A binder for the HTH-type transcriptional regulator SarZ of Holospora curviuscula faced a mixed chemical problem: the largely helical site placed aromatic and aliphatic side chains beside charged ones, and covering the first kind risks stripping water from the second. Every effect described here came from a structure prediction model's assessment of the interface, and neither structures nor outcomes were confirmed by experiment.

Target sequence: MSDLLFGFDKPEDSPSVPLWQTTMVRQWQIKRVLEPYDISHAHFVIMATLMWFEAHHYDTTQILIVNWSKLDKMTVSKSLRKLVALGCVNRIEHETDTRAKSVSLTEKGKEMVRTLVPIIEGIDNTFFSKASDKEKKVLPKFWRN

Starting minibinder, with two helices and 63 residues: MSEIEELEIAIEELKVMIAFYRLRLMRRGENGSEDSEDMREFIEALREFKEELEYLLKQAKNQ

Backbone model:
Amino acid sequence: MSDLLFGFDKPEDSPSVPLWQTTMVRQWQIKRVLEPYDISHAHFVIMATLMWFEAHHYDTTQILIVNWSKLDKMTVSKSLRKLVALGCVNRIEHETDTRAKSVSLTEKGKEMVRTLVPIIEGIDNTFFSKASDKEKKVLPKFWRN
Amino acid sequence: MSEIEELEIAIEELKVMIAFYRLRLMRRGENGSEDSEDMREFIEALREFKEELEYLLKQAKNQ
Repeated sequence: MSDLLFGFDKPEDSPSVPLWQTTMVRQWQIKRVLEPYDISHAHFVIMATLMWFEAHHYDTTQILIVNWSKLDKMTVSKSLRKLVALGCVNRIEHETDTRAKSVSLTEKGKEMVRTLVPIIEGIDNTFFSKASDKEKKVLPKFWRN
Repeated sequence: MSEIEELEIAIEELKVMIAFYRLRLMRRGENGSEDSEDMREFIEALREFKEELEYLLKQAKNQ
């Protein structure tokens, strides 16, 4: 049963299988870092996206997050509700279009992103800068450059 | 869990990963370094895999 994709069998020579196996380890590490903060990787990515767009003077709305992230609309809506409940995000209703709601980080949300970004990016620095030749062979075209 | 549900979960996880790495790349963006090239190729590989899963999901829903 337990192949990489919960019931999909891929040939062992398929580049998709090594890619997914490697990313599952990384996703597990990220989830462990985020667990004490009671947020998911999606919550973190949404907050980090808000911080980047706010720093670049965009008018940040829920629809901007959906369009840029390509995350499912339901996922973004549920994530923002949780982040509001955690005190990390403010969300202001738009009187005629609920997807045009203004969204912003609170100071708590900004502090959380500032703390977590270097930790989470540090997980990937080993992957991109210190990966062994063995690991690069497991991810053929992506590692050989 | 059904095949459709497994595909939907995996596709959502890939979307989150792609968004994360795109944001990280944008934060490095003006550097244009060779280190960023590996990340761009990784993002493209994730996108291609996600598209494979999206195709399978469409086929499964058409059953």

Round 1 made the binder substitutions E13R/L14D/V16S in helix 1. E13 had formed a salt bridge with target K31, L14 had touched target W20, and V16 had rested against target H41, A42 and L71. The variant ranked far worse than the start. It could not be placed reliably, perhaps because a charge reversal coincided with the loss of two nonpolar side chains.

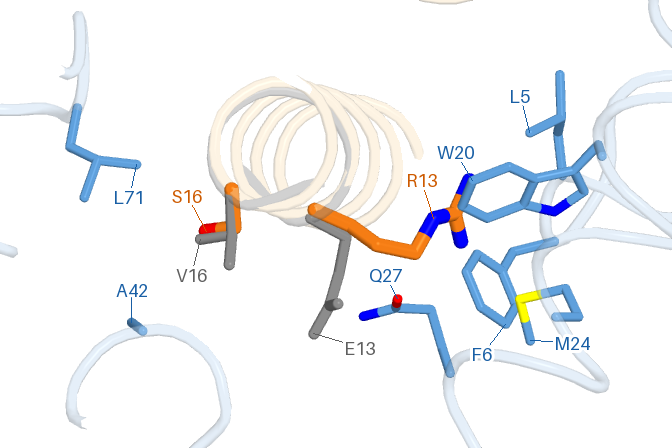
V16S and E13R (old side chains gray, new orange), overlaid on the earlier pose near target W20, Q27, A42 and L71 (blue). Dashes in these pictures mark polar contacts in a single prediction; the text follows the consensus of the predictions, so the two can differ.

Round 2 tried F20R/R22V/E52S. F20 had sat among target H41, F44, V45 and I120, while R22 and E52 had hydrogen-bonded to the target's W68 backbone and S16, respectively. The set was predicted to impair binding severely. The pose shifted, and V22 and S52 held no steady contacts. R20 paired with target D124, but probably paid for bringing charge into nonpolar surroundings.

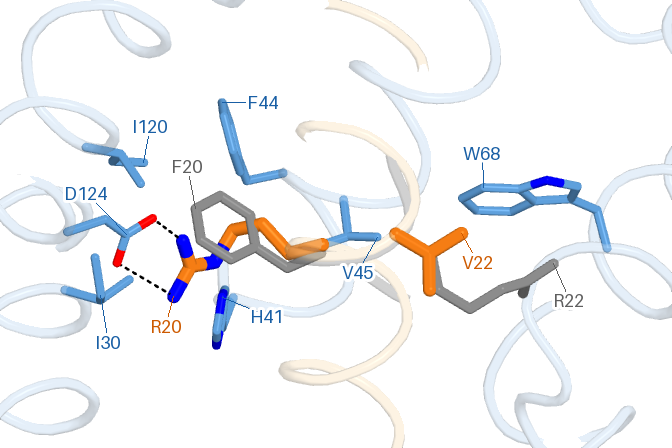
F20R and R22V with target F44, V45, W68 and D124.

In round 3, V16L/M17Q/R22Y altered residues that had touched the target around A42, T23 and W68, respectively. The combination was predicted to be tolerated, so the start remained the running best. In a shifted pose, L16 added target V45, Q17 met target R26 and Y22 stayed against target W68, suggesting some freedom at these positions.

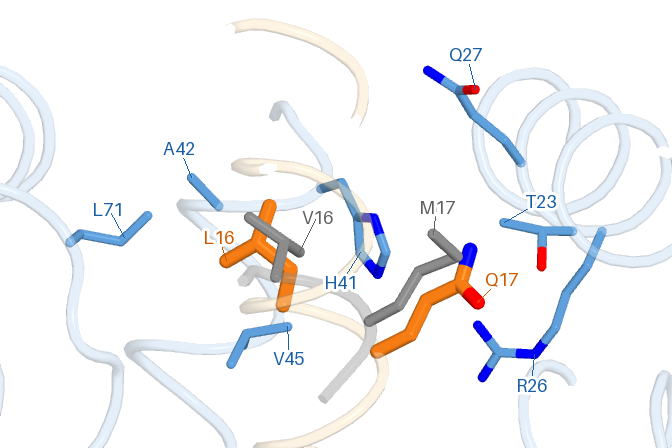
V16L and M17Q with target R26, A42, V45 and L71.

Round 4 brought L46R/E52K to helix 2, where L46 had contacted target L19 and E52 had bonded to target S16. This pair came out far behind in the prediction. K52 lost its partner and R46 left a charged side chain against the target leucine, and either could have been costly.

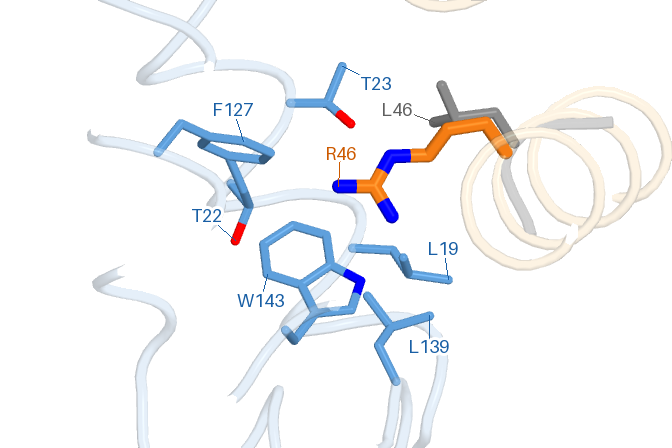
L46R with target L19, F127 and W143.

M17T/R22L/E48D followed in round 5. M17 had lain against target T23 and Q27, R22 had bonded to target W68, and E48 had paired with target K141. The design ranked worse. The binder shifted, with T17 bonding to target R26. L22 kept only packing and D48 lost the salt bridge, so missing polar contacts may have contributed.

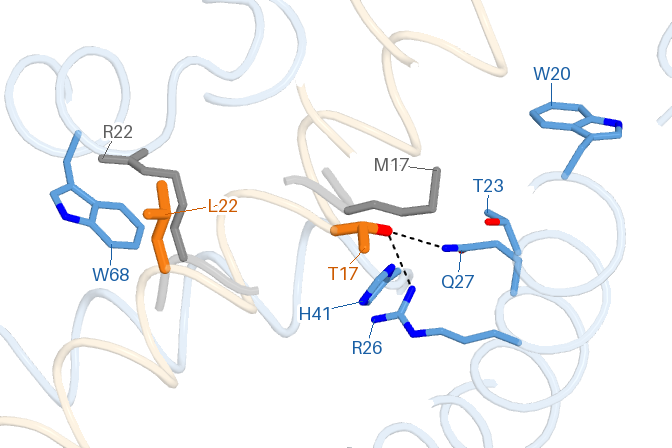
M17T and R22L with target T23, R26 and W68.

Round 6 combined R22D/L23V. Both original residues had touched target W68, and L23 had also reached target A48, T49 and W52. The change was predicted to be highly damaging. D22 made no backbone hydrogen bond, and both V23 and binder R27 lost target W52, suggesting that valine was too short for this patch.

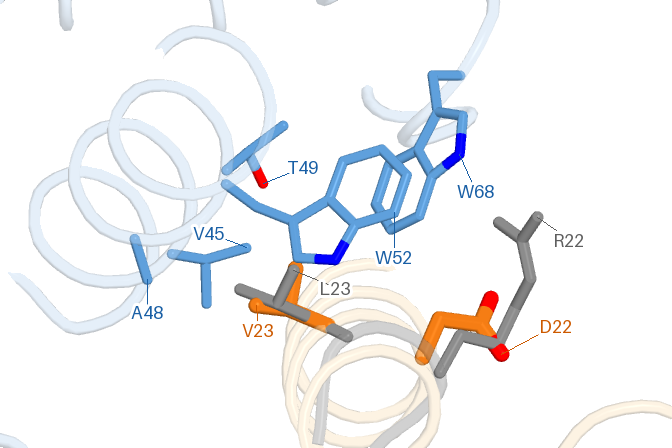
L23V and R22D with target A48, T49, W52 and W68.

Round 7 introduced A10E/F20W. A10 had only grazed the target, whereas F20 had occupied the pocket lined by target F44, V45 and I120. The pair was predicted to improve binding and became the running best. Binder W20 kept those neighbors, added target E121 and hydrogen-bonded to target D124. An indole offers both a broad nonpolar face and an NH donor, making it the likelier contributor, although it was not tested apart from the still peripheral E10.

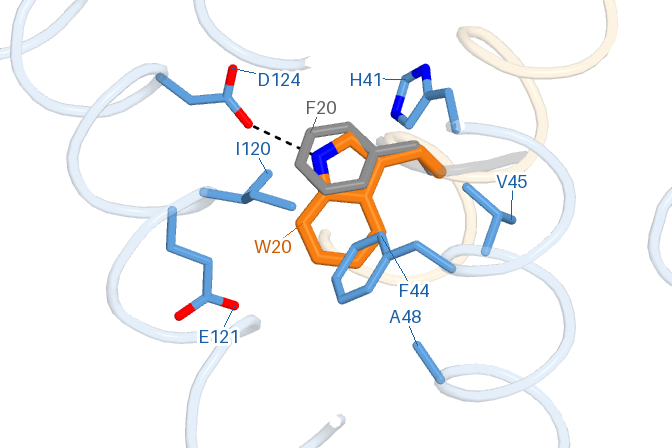
F20W with target F44, V45, I120, E121 and D124.

On that background, round 8 tested A19V/M26L. A19 had touched target S69, and M26 had lain across target W52 and W68. The ranking hardly moved, and neither substitution was kept. L26 preserved both tryptophan contacts, and V19 added target V45, W68 and L71 without evident benefit.

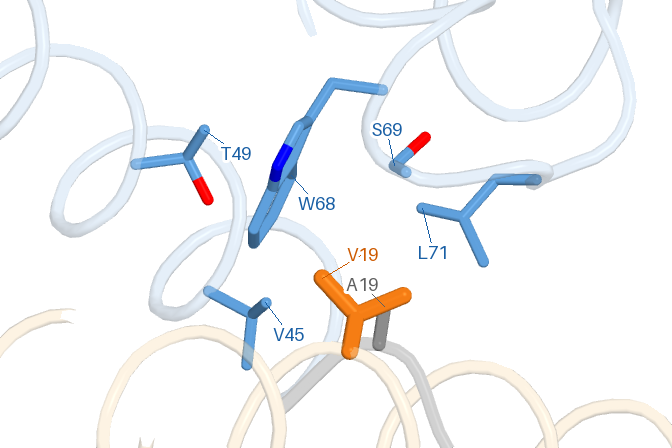
A19V with target V45, W68, S69 and L71.

Round 9 made E3V/E12Y/W20S. E3 had lacked a steady partner, E12 had bonded to target T75, and binder W20 had filled the pocket beside target D124. The variant came out behind in the prediction. The pose moved, and although Y12 met target L71 and T75, S20 barely reached the pocket wall, probably leaving the indole's space unfilled.

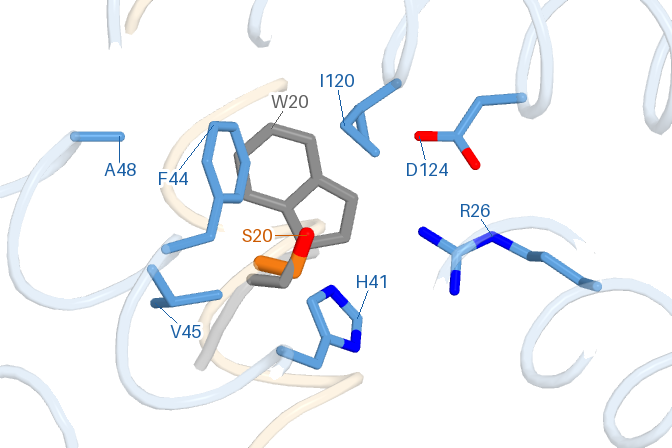
W20S with target H41, F44, V45 and D124.

Round 10 applied M17D/R24K/F42Y. M17 had contacted target T23 and Q27, R24 had formed salt bridges with target E121 and D124, and F42 had nestled among target L19, F128 and W143. Binding was predicted to diminish sharply. No dependable pose emerged, leaving the cause open, though burying an aspartate in place of methionine could have been costly.

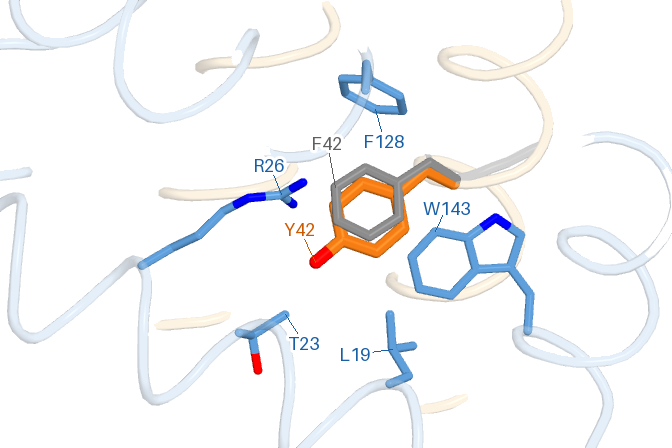
F42Y overlaid on the earlier pose with target L19, F128 and W143.

In round 11, A19Y/L23V/A45N replaced the alanines facing target S69 and W143 and the leucine beside target W52. The result ranked far worse. Y19 gained contacts, including a hydrogen bond to target T49, but V23 retained only target W68 and N45 merely brushed target L19. The tyrosine apparently could not offset the lost packing.

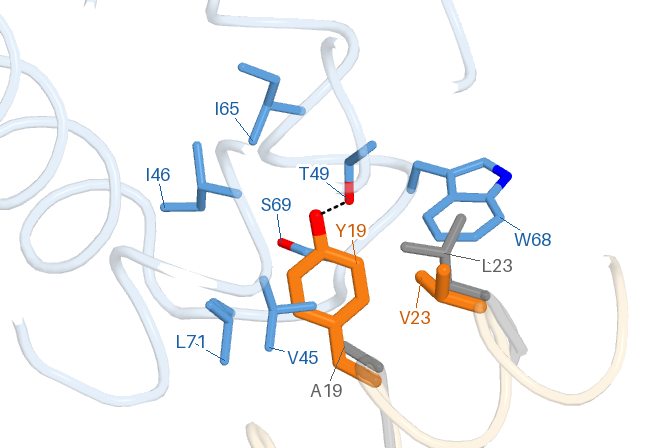
A19Y and L23V with target V45, T49, W68 and S69.

Round 12 examined E13D/M39Q/F42H. E13 had paired with target K31, and M39 and F42 had shared target F128. The trio was predicted to be tolerated but was not carried forward. D13 lost the salt bridge and Q39 barely met the target, while H42 kept target F128 and bonded to target R26, possibly compensating.

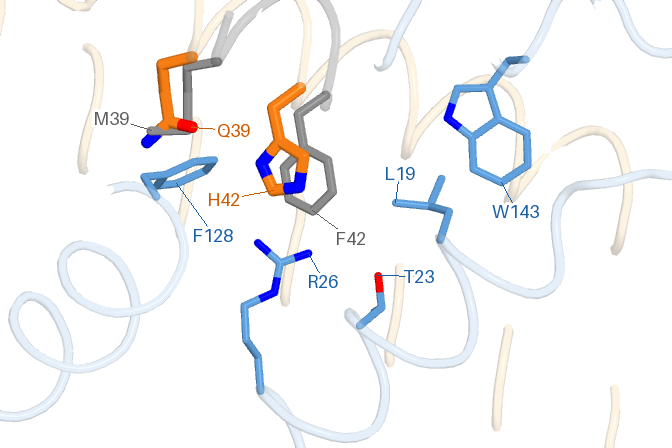
F42H and M39Q with target L19, R26 and F128.

K15P/R27K/L56I made up round 13. K15 had paired with target D72, R27 had engaged target W52 and E121, and L56 had touched target F8. The variant drew level with the running best, which stayed in place. K27 reproduced both arginine contacts, suggesting that either long cation served, and I56 met target L5 and F6. P15 lost the salt bridge and risked straining the helix; the contacts did not explain why no penalty appeared.

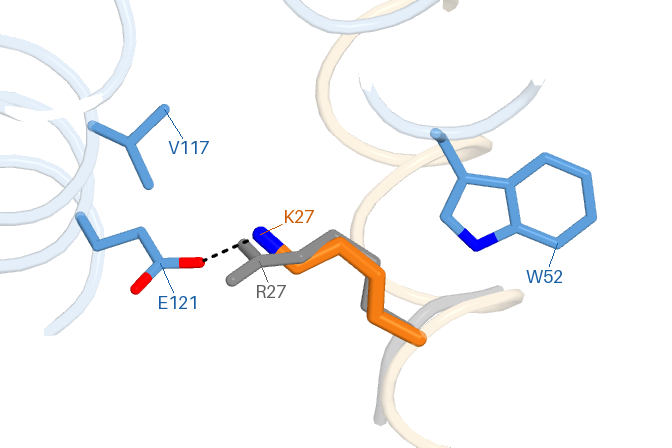
R27K with target W52, V117 and E121.

Round 14 paired E3Q/E30D. E3 had made no lasting contact, and E30 had hydrogen-bonded to target H56. Predicted binding was essentially unchanged, and the pair was set aside. Neither new residue held on to the target, so that bond probably mattered little.

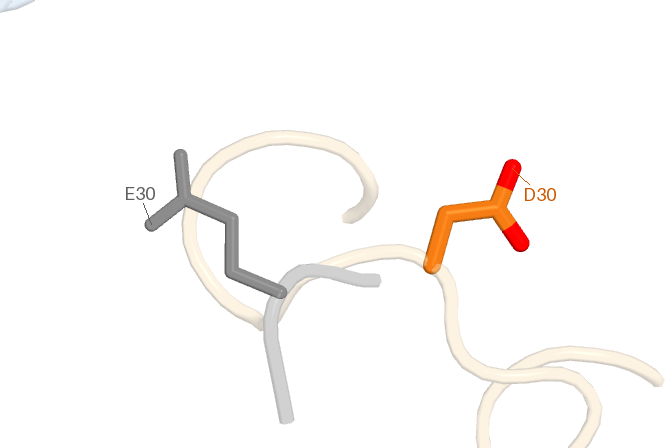
E30D, with the old binder overlaid on the new pose and no target residue near enough to draw.

Round 15 tried A19L/Y21N/L23T. A19 had adjoined target S69, Y21 had bonded to target D124, and L23 had covered target A48, T49, W52 and W68. The substitutions were predicted to be very damaging. The binder had no reliable placement, plausibly because two large interface residues had become small and polar.

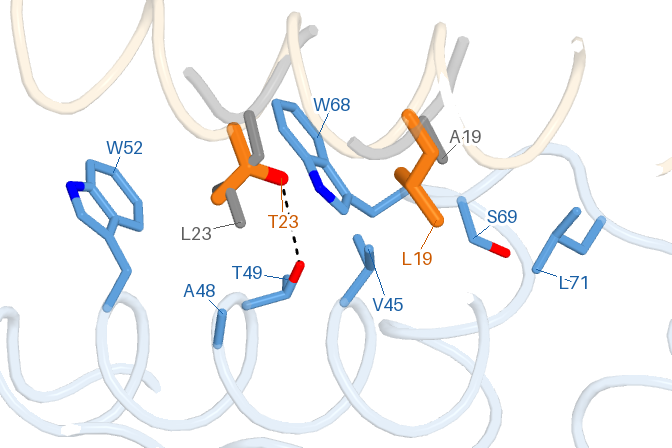
A19L and L23T with target T49, W52, W68 and S69.

In round 16, L23Q/L46A changed that same helix 1 leucine and the helix 2 leucine resting on target L19. The design fell far behind in the prediction. Q23 bonded to target T49 but lost both target tryptophans, and A46 made no steady contact. A hydrogen bond seemed a poor exchange for nonpolar packing.

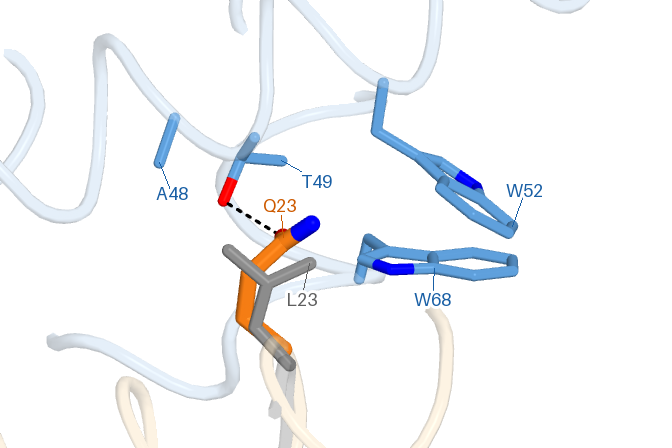
L23Q with target A48, T49, W52 and W68.

Round 17 introduced Y21F/A45I/E48M. Y21 had bonded to target D124, A45 had touched target W143, and E48 had no steady partner in the running best. The variant came out ahead in the prediction and became the new running best. F21 lay against target R26, D124 and F128, M48 reached target W143, and I45 made only glancing contacts. Added nonpolar packing may have outweighed the lost hydrogen bond, though no single substitution could be credited.

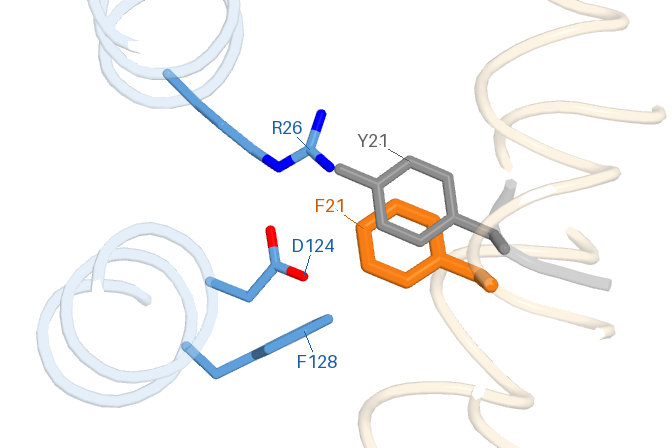
Y21F with target R26, D124 and F128.

Round 18 tested W20Y/L23E/R27L. Binder W20 had filled its pocket and bonded to target D124, L23 had covered target A48, T49 and W52, and R27 had paired with target E121. The set was predicted to impair binding greatly. No trustworthy pose resulted; a carboxylate on the leucine's mostly nonpolar patch was one plausible cause.

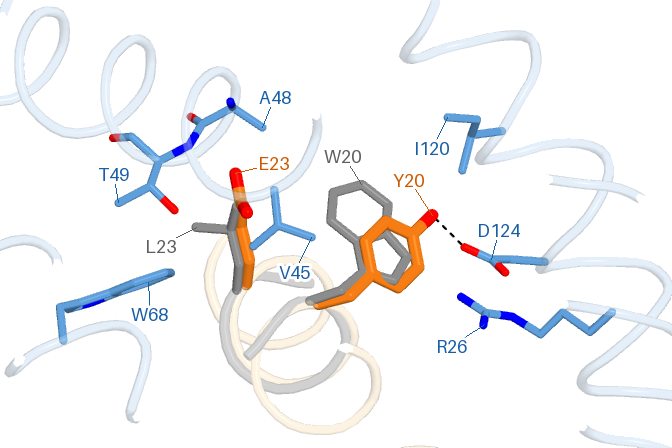
W20Y and L23E with target V45, A48, T49, I120 and D124.

The best design overall came from round 17, carried A10E/F20W/Y21F/A45I/E48M, and ranked far better than the start, with a confidently predicted interface.

Final sequence: MSEIEELEIEIEELKVMIAWFRLRLMRRGENGSEDSEDMREFIEILRMFKEELEYLLKQAKNQ

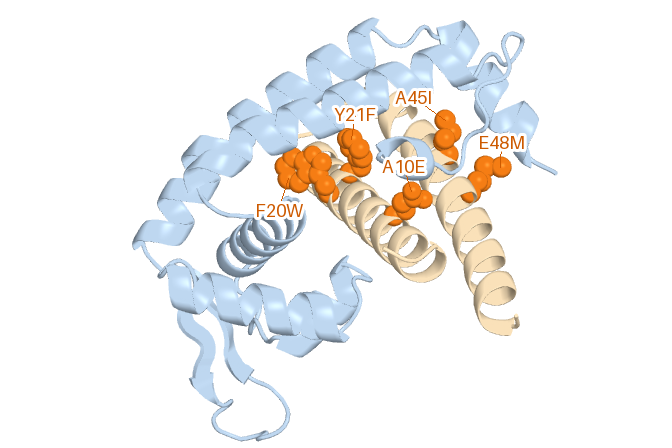
The whole final complex, with the target pale blue, the binder pale orange and side chains that differ from the start as orange spheres.

For this target, the predictions favored a nonpolar face on binder helix 1, with tryptophan at position 20 to fill the pocket and bond to target D124, phenylalanine at 21, and leucine at 23 against target A48, T49 and W52. Valine or leucine suited binder position 16, and alanine or valine suited 19. At the rim, arginine at 24 and either arginine or lysine at 27 complemented the target's acidic patch. On helix 2, the favored design set F42, M48 and F49 against the aromatic surface around target F128 and W143.

The predictions disfavored every variant that shortened binder L23 or made it polar, along with those carrying serine or arginine at 20, aspartate at 14 or 17, or a replacement for L46 or E52. Because these substitutions always came with others, the strongest warning was the one that recurred most: avoid giving up the leucine at position 23.